The target is a GP-PDE domain-containing protein from Mycobacteriaceae, possibly a single domain of it: MPLFLDLKQQPAGPVVGAVADVLRRTGAVARTTIYSTDAEITDRALQQGDLIVAESRDLTRQRLLNLALAHRCEPPPRPGTWAGFELHRELTVTEQFTLGVGASEVVADLWDPESVQCFTSAPGSRVLGFAVNTEDDYRLATKIGLDAVLVDSPRAARQWR

The starting design is an 89-residue minibinder: MKFELDFEMKDHYVKIEGEVKDGVLILNIYVLNLSRGILFPFIIFHPVKNVTREEVEKMVEALIDDIKEKFGDKESKVEVEFKWSGSSN

The site on the target includes a helical patch at Leu67 to Ala70, followed by His71 and Arg72. It also takes in the strands and loop from Val93 to Ala108, where Phe97 and Leu99 lie, and a nearby acidic group of Asp109, Asp112 and Glu114. The binder meets it with strands, loops and a helix.

All structures and effects described here come from computation and interface scoring, with no experiment behind them. Each step makes substitutions in the binder and is compared with the running best, initially the starting design.

## Step 1: Position 44

Problem: What does Ile44 to Tyr, in the binder's fifth strand, do to the interface?

Solution: The modelled interface deteriorates sharply, and the substitution is dropped. Ile44 packs against target Phe97, Leu99 and Gly100. With tyrosine there is no reliable bound structure, so contacts cannot tell us why.

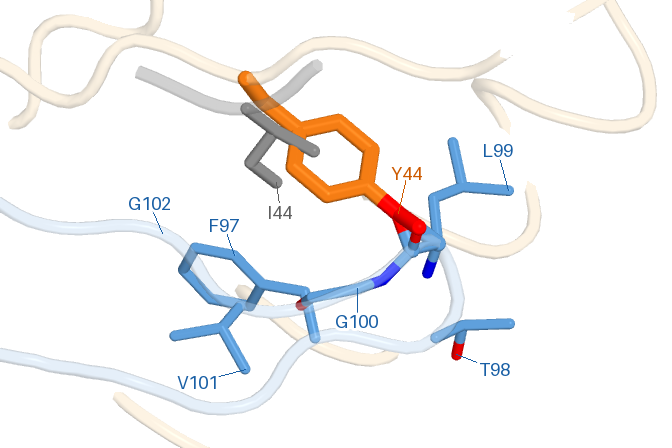
Ile44 to Tyr beside target Phe97 to Gly102, with the old side chain gray, the new one orange and target residues blue. Throughout, dashed lines are the polar contacts of just the one model drawn; the description keeps to bonds found in a majority of the models.

## Step 2: Positions 40, 42 and 70

Problem: How does the design take Phe40 to Leu, Phe42 to Ile and Lys70 to His?

Solution: It is far inferior by the score and is discarded, having no dependable pose. Phe40, in the fourth strand, lies against target Ala68, Leu69 and Val106. Phe42, in the following loop, spans target Val93, Glu95, Phe97 and Gly102 to Ser104. Smaller side chains may leave this surface uncovered, but Lys70 in the helix also changes, so blame cannot be assigned.

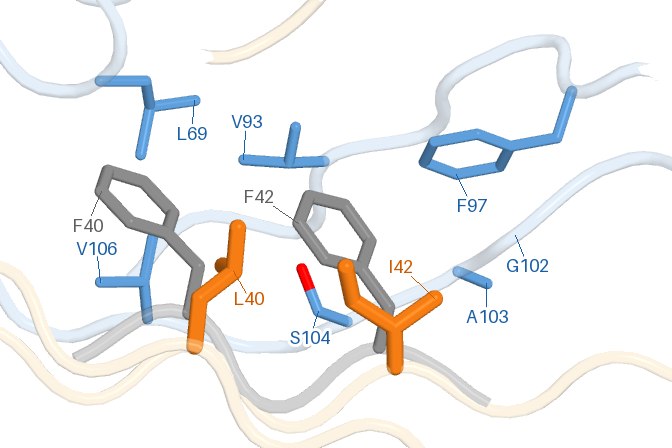
Phe40 to Leu and Phe42 to Ile near target Leu69, Val93, Phe97 and Val106.

## Step 3: Position 44

Problem: What happens with Ile44 to Val?

Solution: The modelled interface holds level, and Ile44 stays. Valine is one carbon shorter but still reaches target Phe97, Leu99 and Gly100, so that carbon seems dispensable.

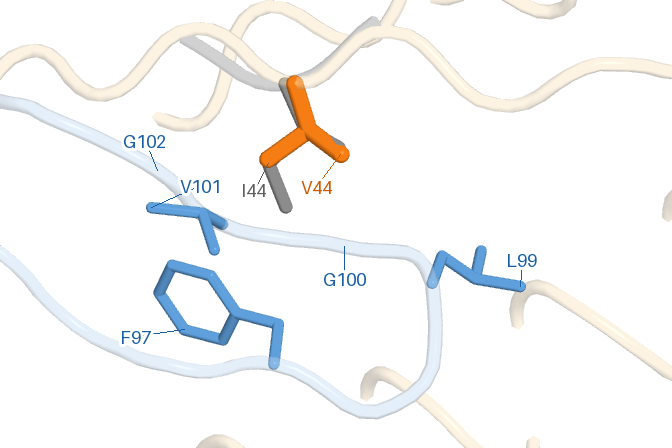
Ile44 to Val beside target Phe97, Leu99 and Gly100.

## Step 4: Positions 42, 69 and 70

Problem: What follows from Phe42 to Leu, Glu69 to Tyr and Lys70 to Gly?

Solution: The set is predicted to diminish binding greatly and is rejected. No trustworthy complex emerges. The ring at 42 is gone again, as is the Lys70 side chain, which rests on target Phe97 and hydrogen-bonds to the target's Gln96 backbone. Glycine also tends to destabilize helices, so several causes are plausible.

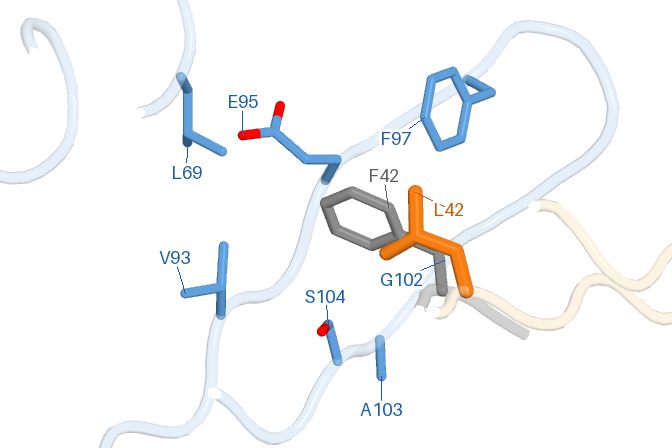
Phe42 to Leu among target Val93, Glu95, Phe97 and Gly102 to Ser104.

## Step 5: Position 67

Problem: Does Ile67 to Leu, in the binder's helix, make a difference?

Solution: The two designs are about equal by the score, so Ile67 remains. Both isomers pack on target Phe97, which suggests that either hydrophobic shape serves.

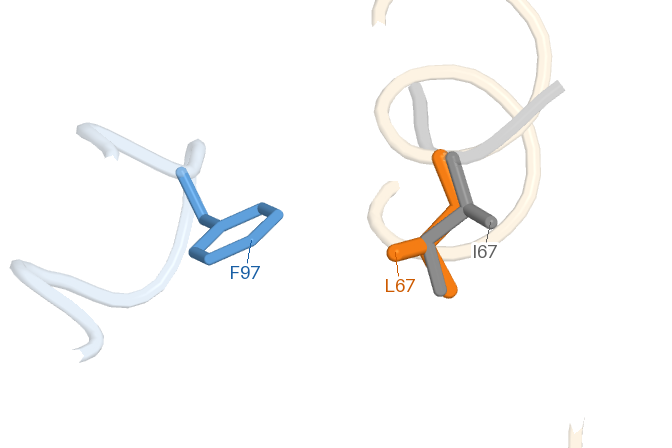
Ile67 to Leu next to target Phe97.

## Step 6: Positions 38, 42 and 45

Problem: How do Ile38 to Val, Phe42 to Pro and Phe45 to Tyr fare together?

Solution: The modelled interface deteriorates severely, with no convincing pose, and none is kept. Ile38 packs on target Ala108, while Phe45 only grazes target Leu99. Proline removes the wide-reaching ring at 42 and constrains the backbone, making it a likely but unproven culprit.

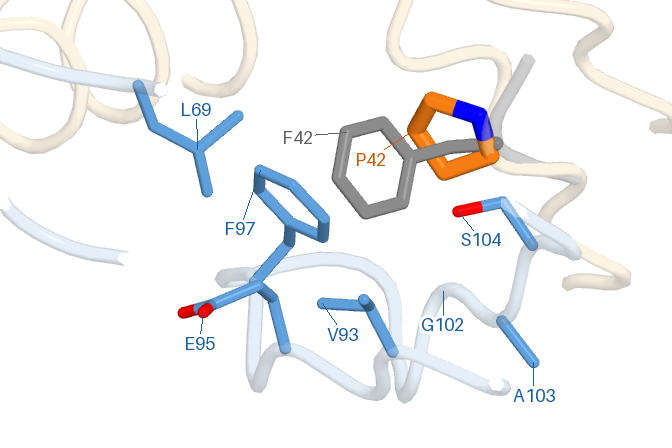
Phe42 to Pro among target Val93, Glu95, Phe97 and Gly102 to Ser104.

## Step 7: Positions 45, 63 and 69

Problem: What is the effect of Phe45 to Tyr, Leu63 to Ile and Glu69 to Ala?

Solution: The variant is inferior by the score and is set aside. Its placement on the target is uncertain. In the running best, Leu63 packs on target Phe97 and Leu99, and the Glu69 backbone hydrogen-bonds to target Arg72. Isoleucine branches closer to the backbone and may fit the helix less well, though its effect is not isolated.

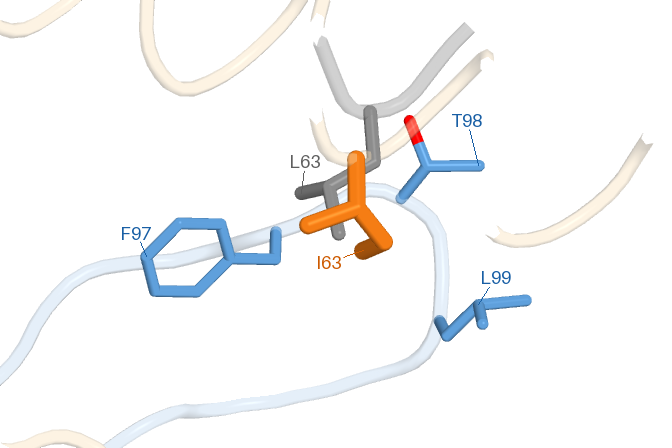
Leu63 to Ile beside target Phe97, Thr98 and Leu99.

## Step 8: Positions 36, 46 and 67

Problem: Where do Arg36 to Phe, His46 to Ile and Ile67 to Phe take the design?

Solution: Predicted binding diminishes steeply, no credible pose is found, and the running best stands. Arg36, in a loop, forms a salt bridge with target Asp112 and hydrogen-bonds to the target backbone at Asp109 and Leu110. His46 hydrogen-bonds to the backbone of target Leu99. Their hydrophobic replacements can make none of these bonds, which may explain the loss, although the added bulk at 67 could contribute.

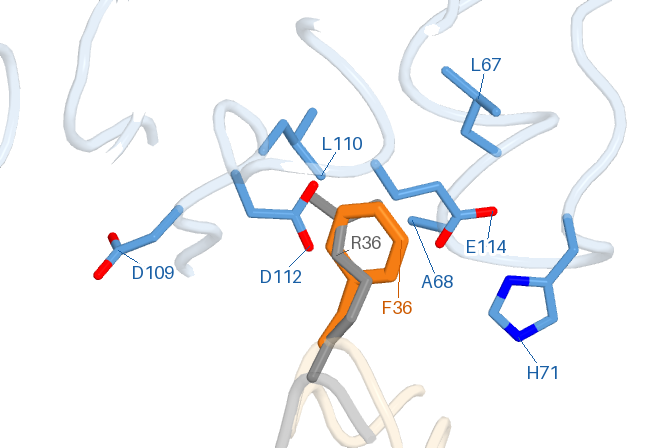
Arg36 to Phe near target Asp109, Leu110, Asp112 and Glu114.

## Step 9: Position 41

Problem: What does Pro41 to Ile do in the fourth strand?

Solution: The modelled interface is essentially unchanged, and proline is retained. Pro41 only brushes target Ala103 to Val106, whereas Ile41 makes a backbone hydrogen bond to target Ser104. Meanwhile Arg36 swaps partners and Phe40 loses target Ala68, so gains and losses may cancel.

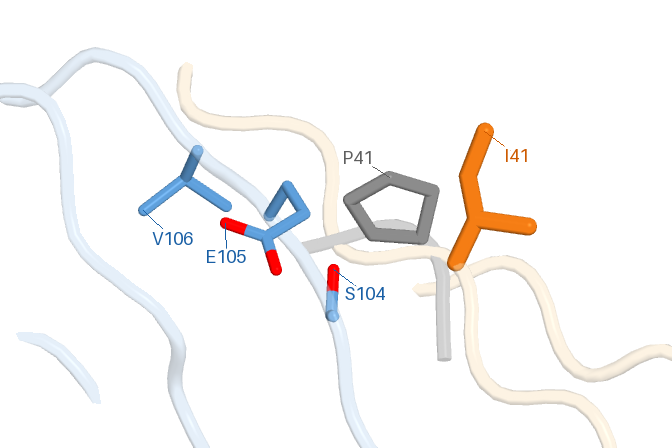
Pro41 to Ile alongside target Ser104, Glu105 and Val106.

## Step 10: Positions 6, 11 and 43

Problem: What comes of Asp6 to Glu, Asp11 to Arg and Ile43 to Val?

Solution: The modelled interface improves, and all three enter the running best. In a binder loop, Arg11 packs on target His71, to which Asp11 had hydrogen-bonded. Val43 keeps the backbone-to-backbone hydrogen bond with target Ala103, and position 6 has no lasting contact before or after. Arg36 also gains packing on target Leu110. A more positive binder may suit this acidic neighbourhood, but no single substitution can be credited.

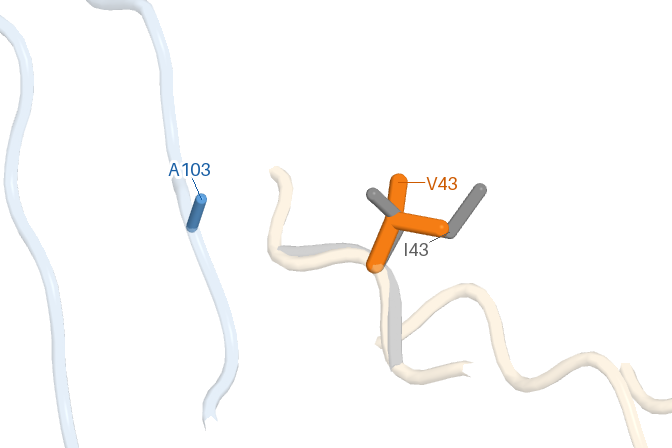
Ile43 to Val opposite target Ala103.

## Step 11: Positions 36, 40 and 44

Problem: How does the running best respond to Arg36 to Ile, Phe40 to Tyr and Ile44 to Tyr?

Solution: The result is much inferior by the score and is not carried forward. There is no reliable complex to inspect. Isoleucine cannot replace the salt bridge to target Asp112, and Tyr40 brings a hydroxyl to a nonpolar patch of target Leu69, Val93 and Val106. Either could matter, as could Tyr44.

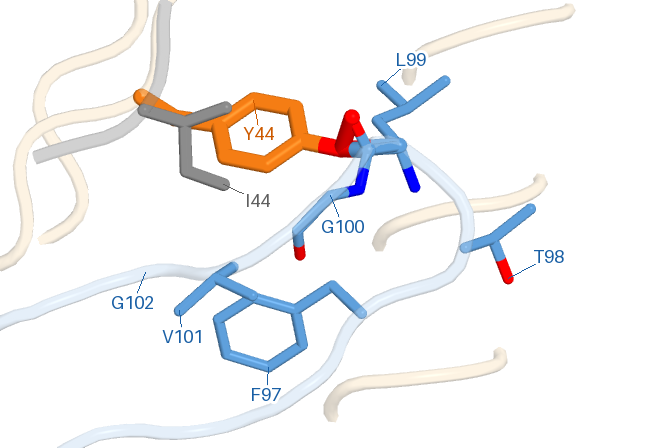
Ile44 to Tyr beside target Phe97 to Gly102.

## Step 12: Position 29

Problem: What does Ile29 to Pro do in the third strand?

Solution: It is predicted to boost binding and joins the running best. Neither residue touches the target consistently, so the effect is presumably indirect. Binder Ala62 now packs on target Thr98, Asp66 gains a hydrogen bond to that threonine, and Arg36 adds a salt bridge to target Glu114. Some packing on target Leu99 and Leu110 is lost. Proline may subtly alter how the binder sits.

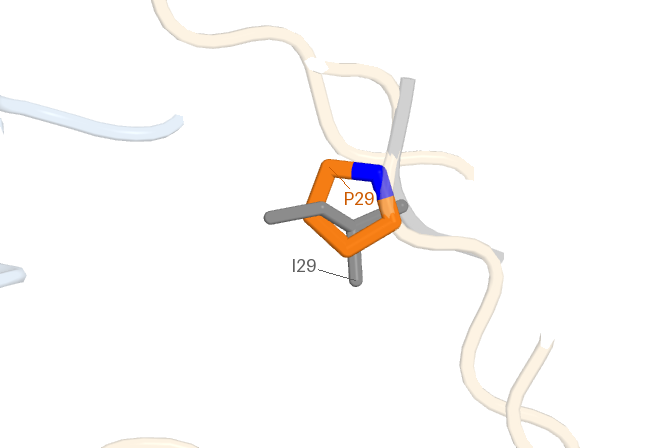
Ile29 to Pro, with no target residue near enough to draw.

## Step 13: Positions 12 and 41

Problem: How do His12 to Asn and Pro41 to Tyr turn out?

Solution: The modelled interface deteriorates, and both are dropped. His12, in the second strand, hydrogen-bonds to the backbone of target Leu69, while the shorter asparagine makes no stable contact. Binder Asn33 also loses its bond to the target's Ala68 backbone. Tyr41 makes the backbone bond to target Ser104 seen with isoleucine. Since that variant was neutral, suspicion leans toward position 12, although tyrosine's bulk is not cleared.

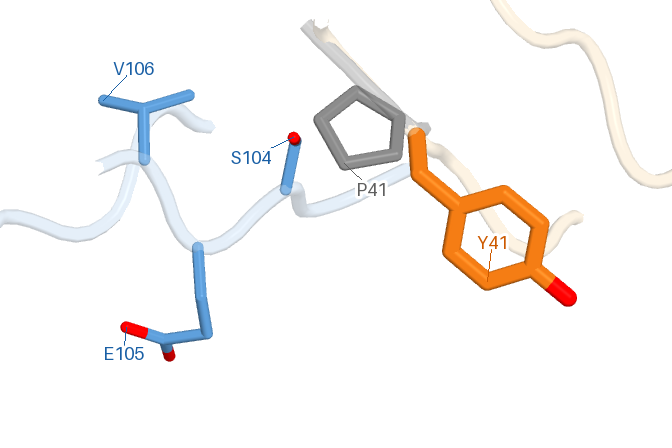
Pro41 to Tyr alongside target Ser104, Glu105 and Val106.

## Step 14: Positions 36 and 70

Problem: What results from Arg36 to Lys and Lys70 to Leu?

Solution: The pair is superior by the score and becomes part of the running best. Lys36 keeps the salt bridges to target Asp112 and Glu114 and adds packing on target His71, while giving up arginine's bonds to the target backbone. Leu70 loses a salt bridge to target Glu95 and the bond to target Gln96, but still packs on target Glu95 and Phe97 and now reaches target Leu69. Charge appears to matter at 36 and hydrophobic cover at 70, though their shares cannot be separated.

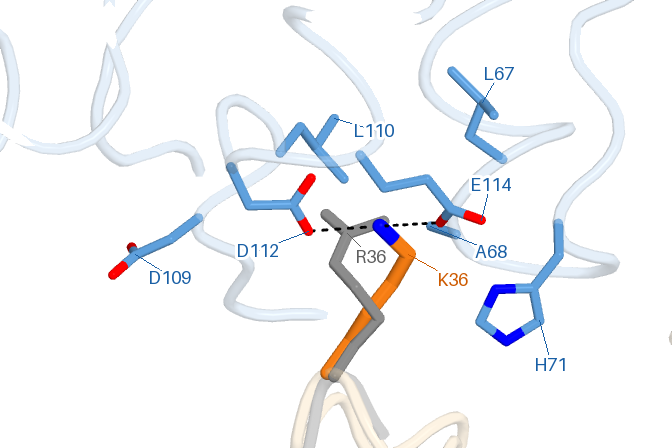
Arg36 to Lys near target Ala68, His71, Asp112 and Glu114.

## Step 15: Position 43

Problem: What changes with Val43 to Thr in the fifth strand?

Solution: Predicted binding barely moves, and valine stays. The hydrogen bond to target Ala103 runs between backbones, so a similarly shaped polar side chain preserves it.

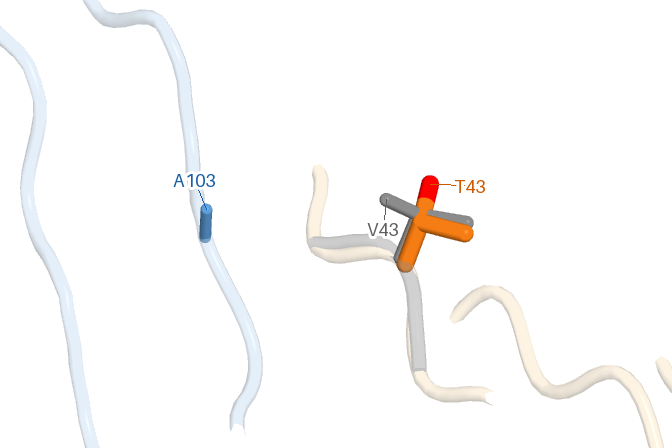
Val43 to Thr opposite target Ala103.

## Step 16: Position 45

Problem: How does Phe45 to Ile compare?

Solution: It is level by the score and is not adopted. Both side chains merely skim target Leu99, so the ring probably contributes little to the interface.

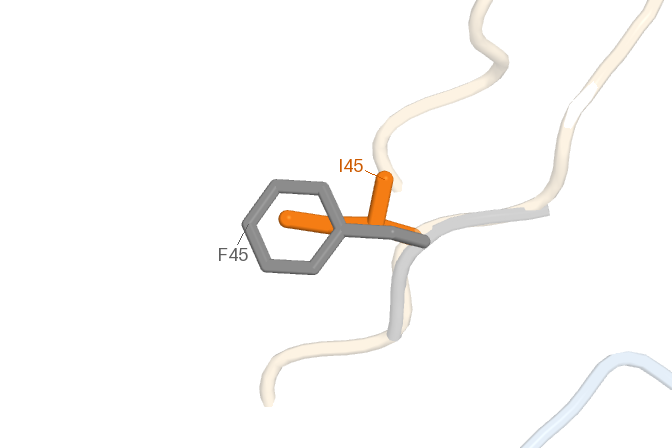
Phe45 to Ile, with no target residue close enough to show.

## Step 17: Position 44

Problem: What is the outcome of Ile44 to Ala?

Solution: The modelled interface is about as good as before, and Ile44 is kept. Alanine gives up the packing on target Phe97, Leu99 and Gly100 and only grazes target Val101 and Gly102. Binder Leu27 regains contact with target Leu99, perhaps compensating.

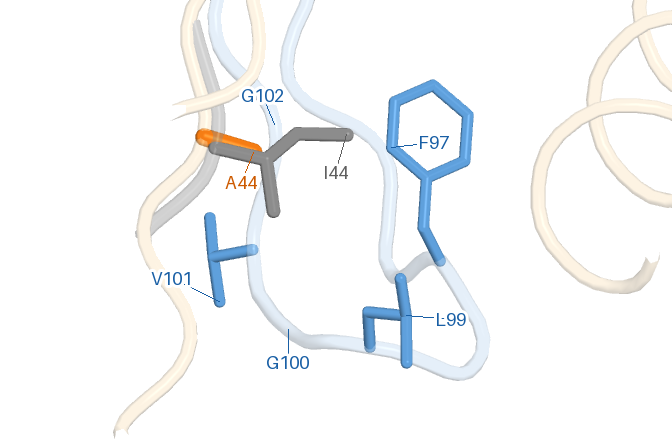
Ile44 to Ala beside target Phe97 and Leu99 to Gly102.

## Step 18: Position 44

Problem: What does Ile44 to Tyr do in the present running best?

Solution: Predicted binding is roughly unchanged, so isoleucine remains. Tyrosine keeps isoleucine's partners and extends to target Val101 and Gly102, without evident benefit. The same substitution was very costly in step 1, so its effect appears to depend on the rest of the binder. The contacts do not reveal how.

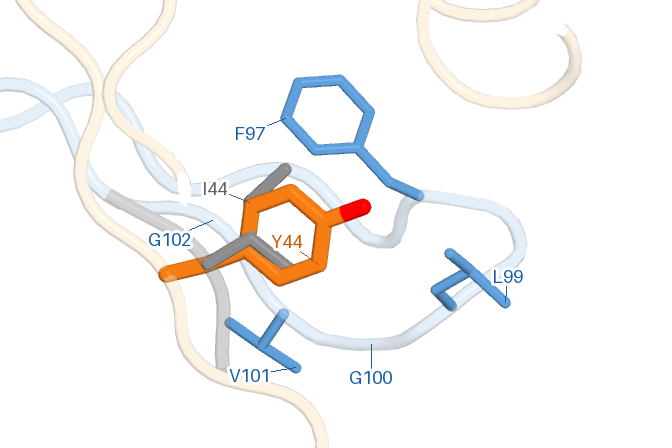
Ile44 to Tyr beside target Phe97 and Leu99 to Gly102.

## What this target wants

The best design overall comes from step 14: MKFELEFEMKRHYVKIEGEVKDGVLILNPYVLNLSKGILFPFVIFHPVKNVTREEVEKMVEALIDDIKELFGDKESKVEVEFKWSGSSN

It carries Asp6 to Glu, Asp11 to Arg, Ile29 to Pro, Arg36 to Lys, Ile43 to Val and Lys70 to Leu. It is far superior to the start by the score, and its interface is modelled with confidence.

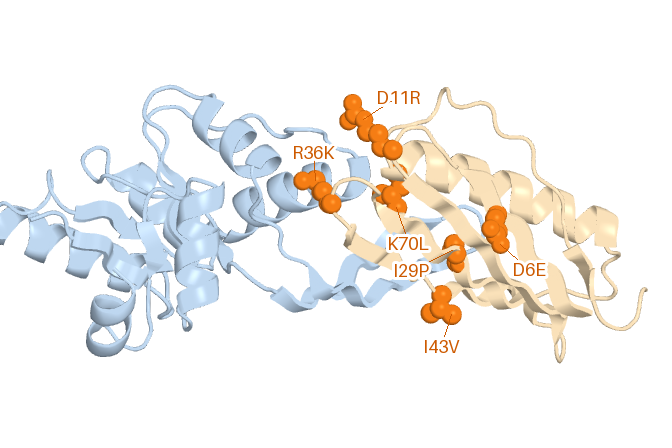
The final complex, with the target pale blue, the binder pale orange and the side chains that differ from the start as orange spheres.

The predictions favor broad hydrophobic cover of target Leu69, Val93, Phe97 and Val106, supplied by binder Phe40 and Phe42 and helped by Leu63 and Leu70 in the helix. They favor a positive side chain at 36, facing target Asp112 and Glu114. They also favor keeping the hydrogen bonds from His12, Asn33, His46 and Asp66 to the target backbone, along with the backbone pairing between position 43 and target Ala103. Pro29 helps in the model without a direct contact.

Positions 41, 43, 45 and 67 each tolerate the one replacement tested alone. In the final design, position 44 accepts both alanine and tyrosine, with no predicted gain.

The predictions argue against replacing either phenylalanine at 40 and 42, putting a hydrophobic residue at 36, or shortening His12. Each of these was tested only alongside other substitutions, so the warnings remain inferences.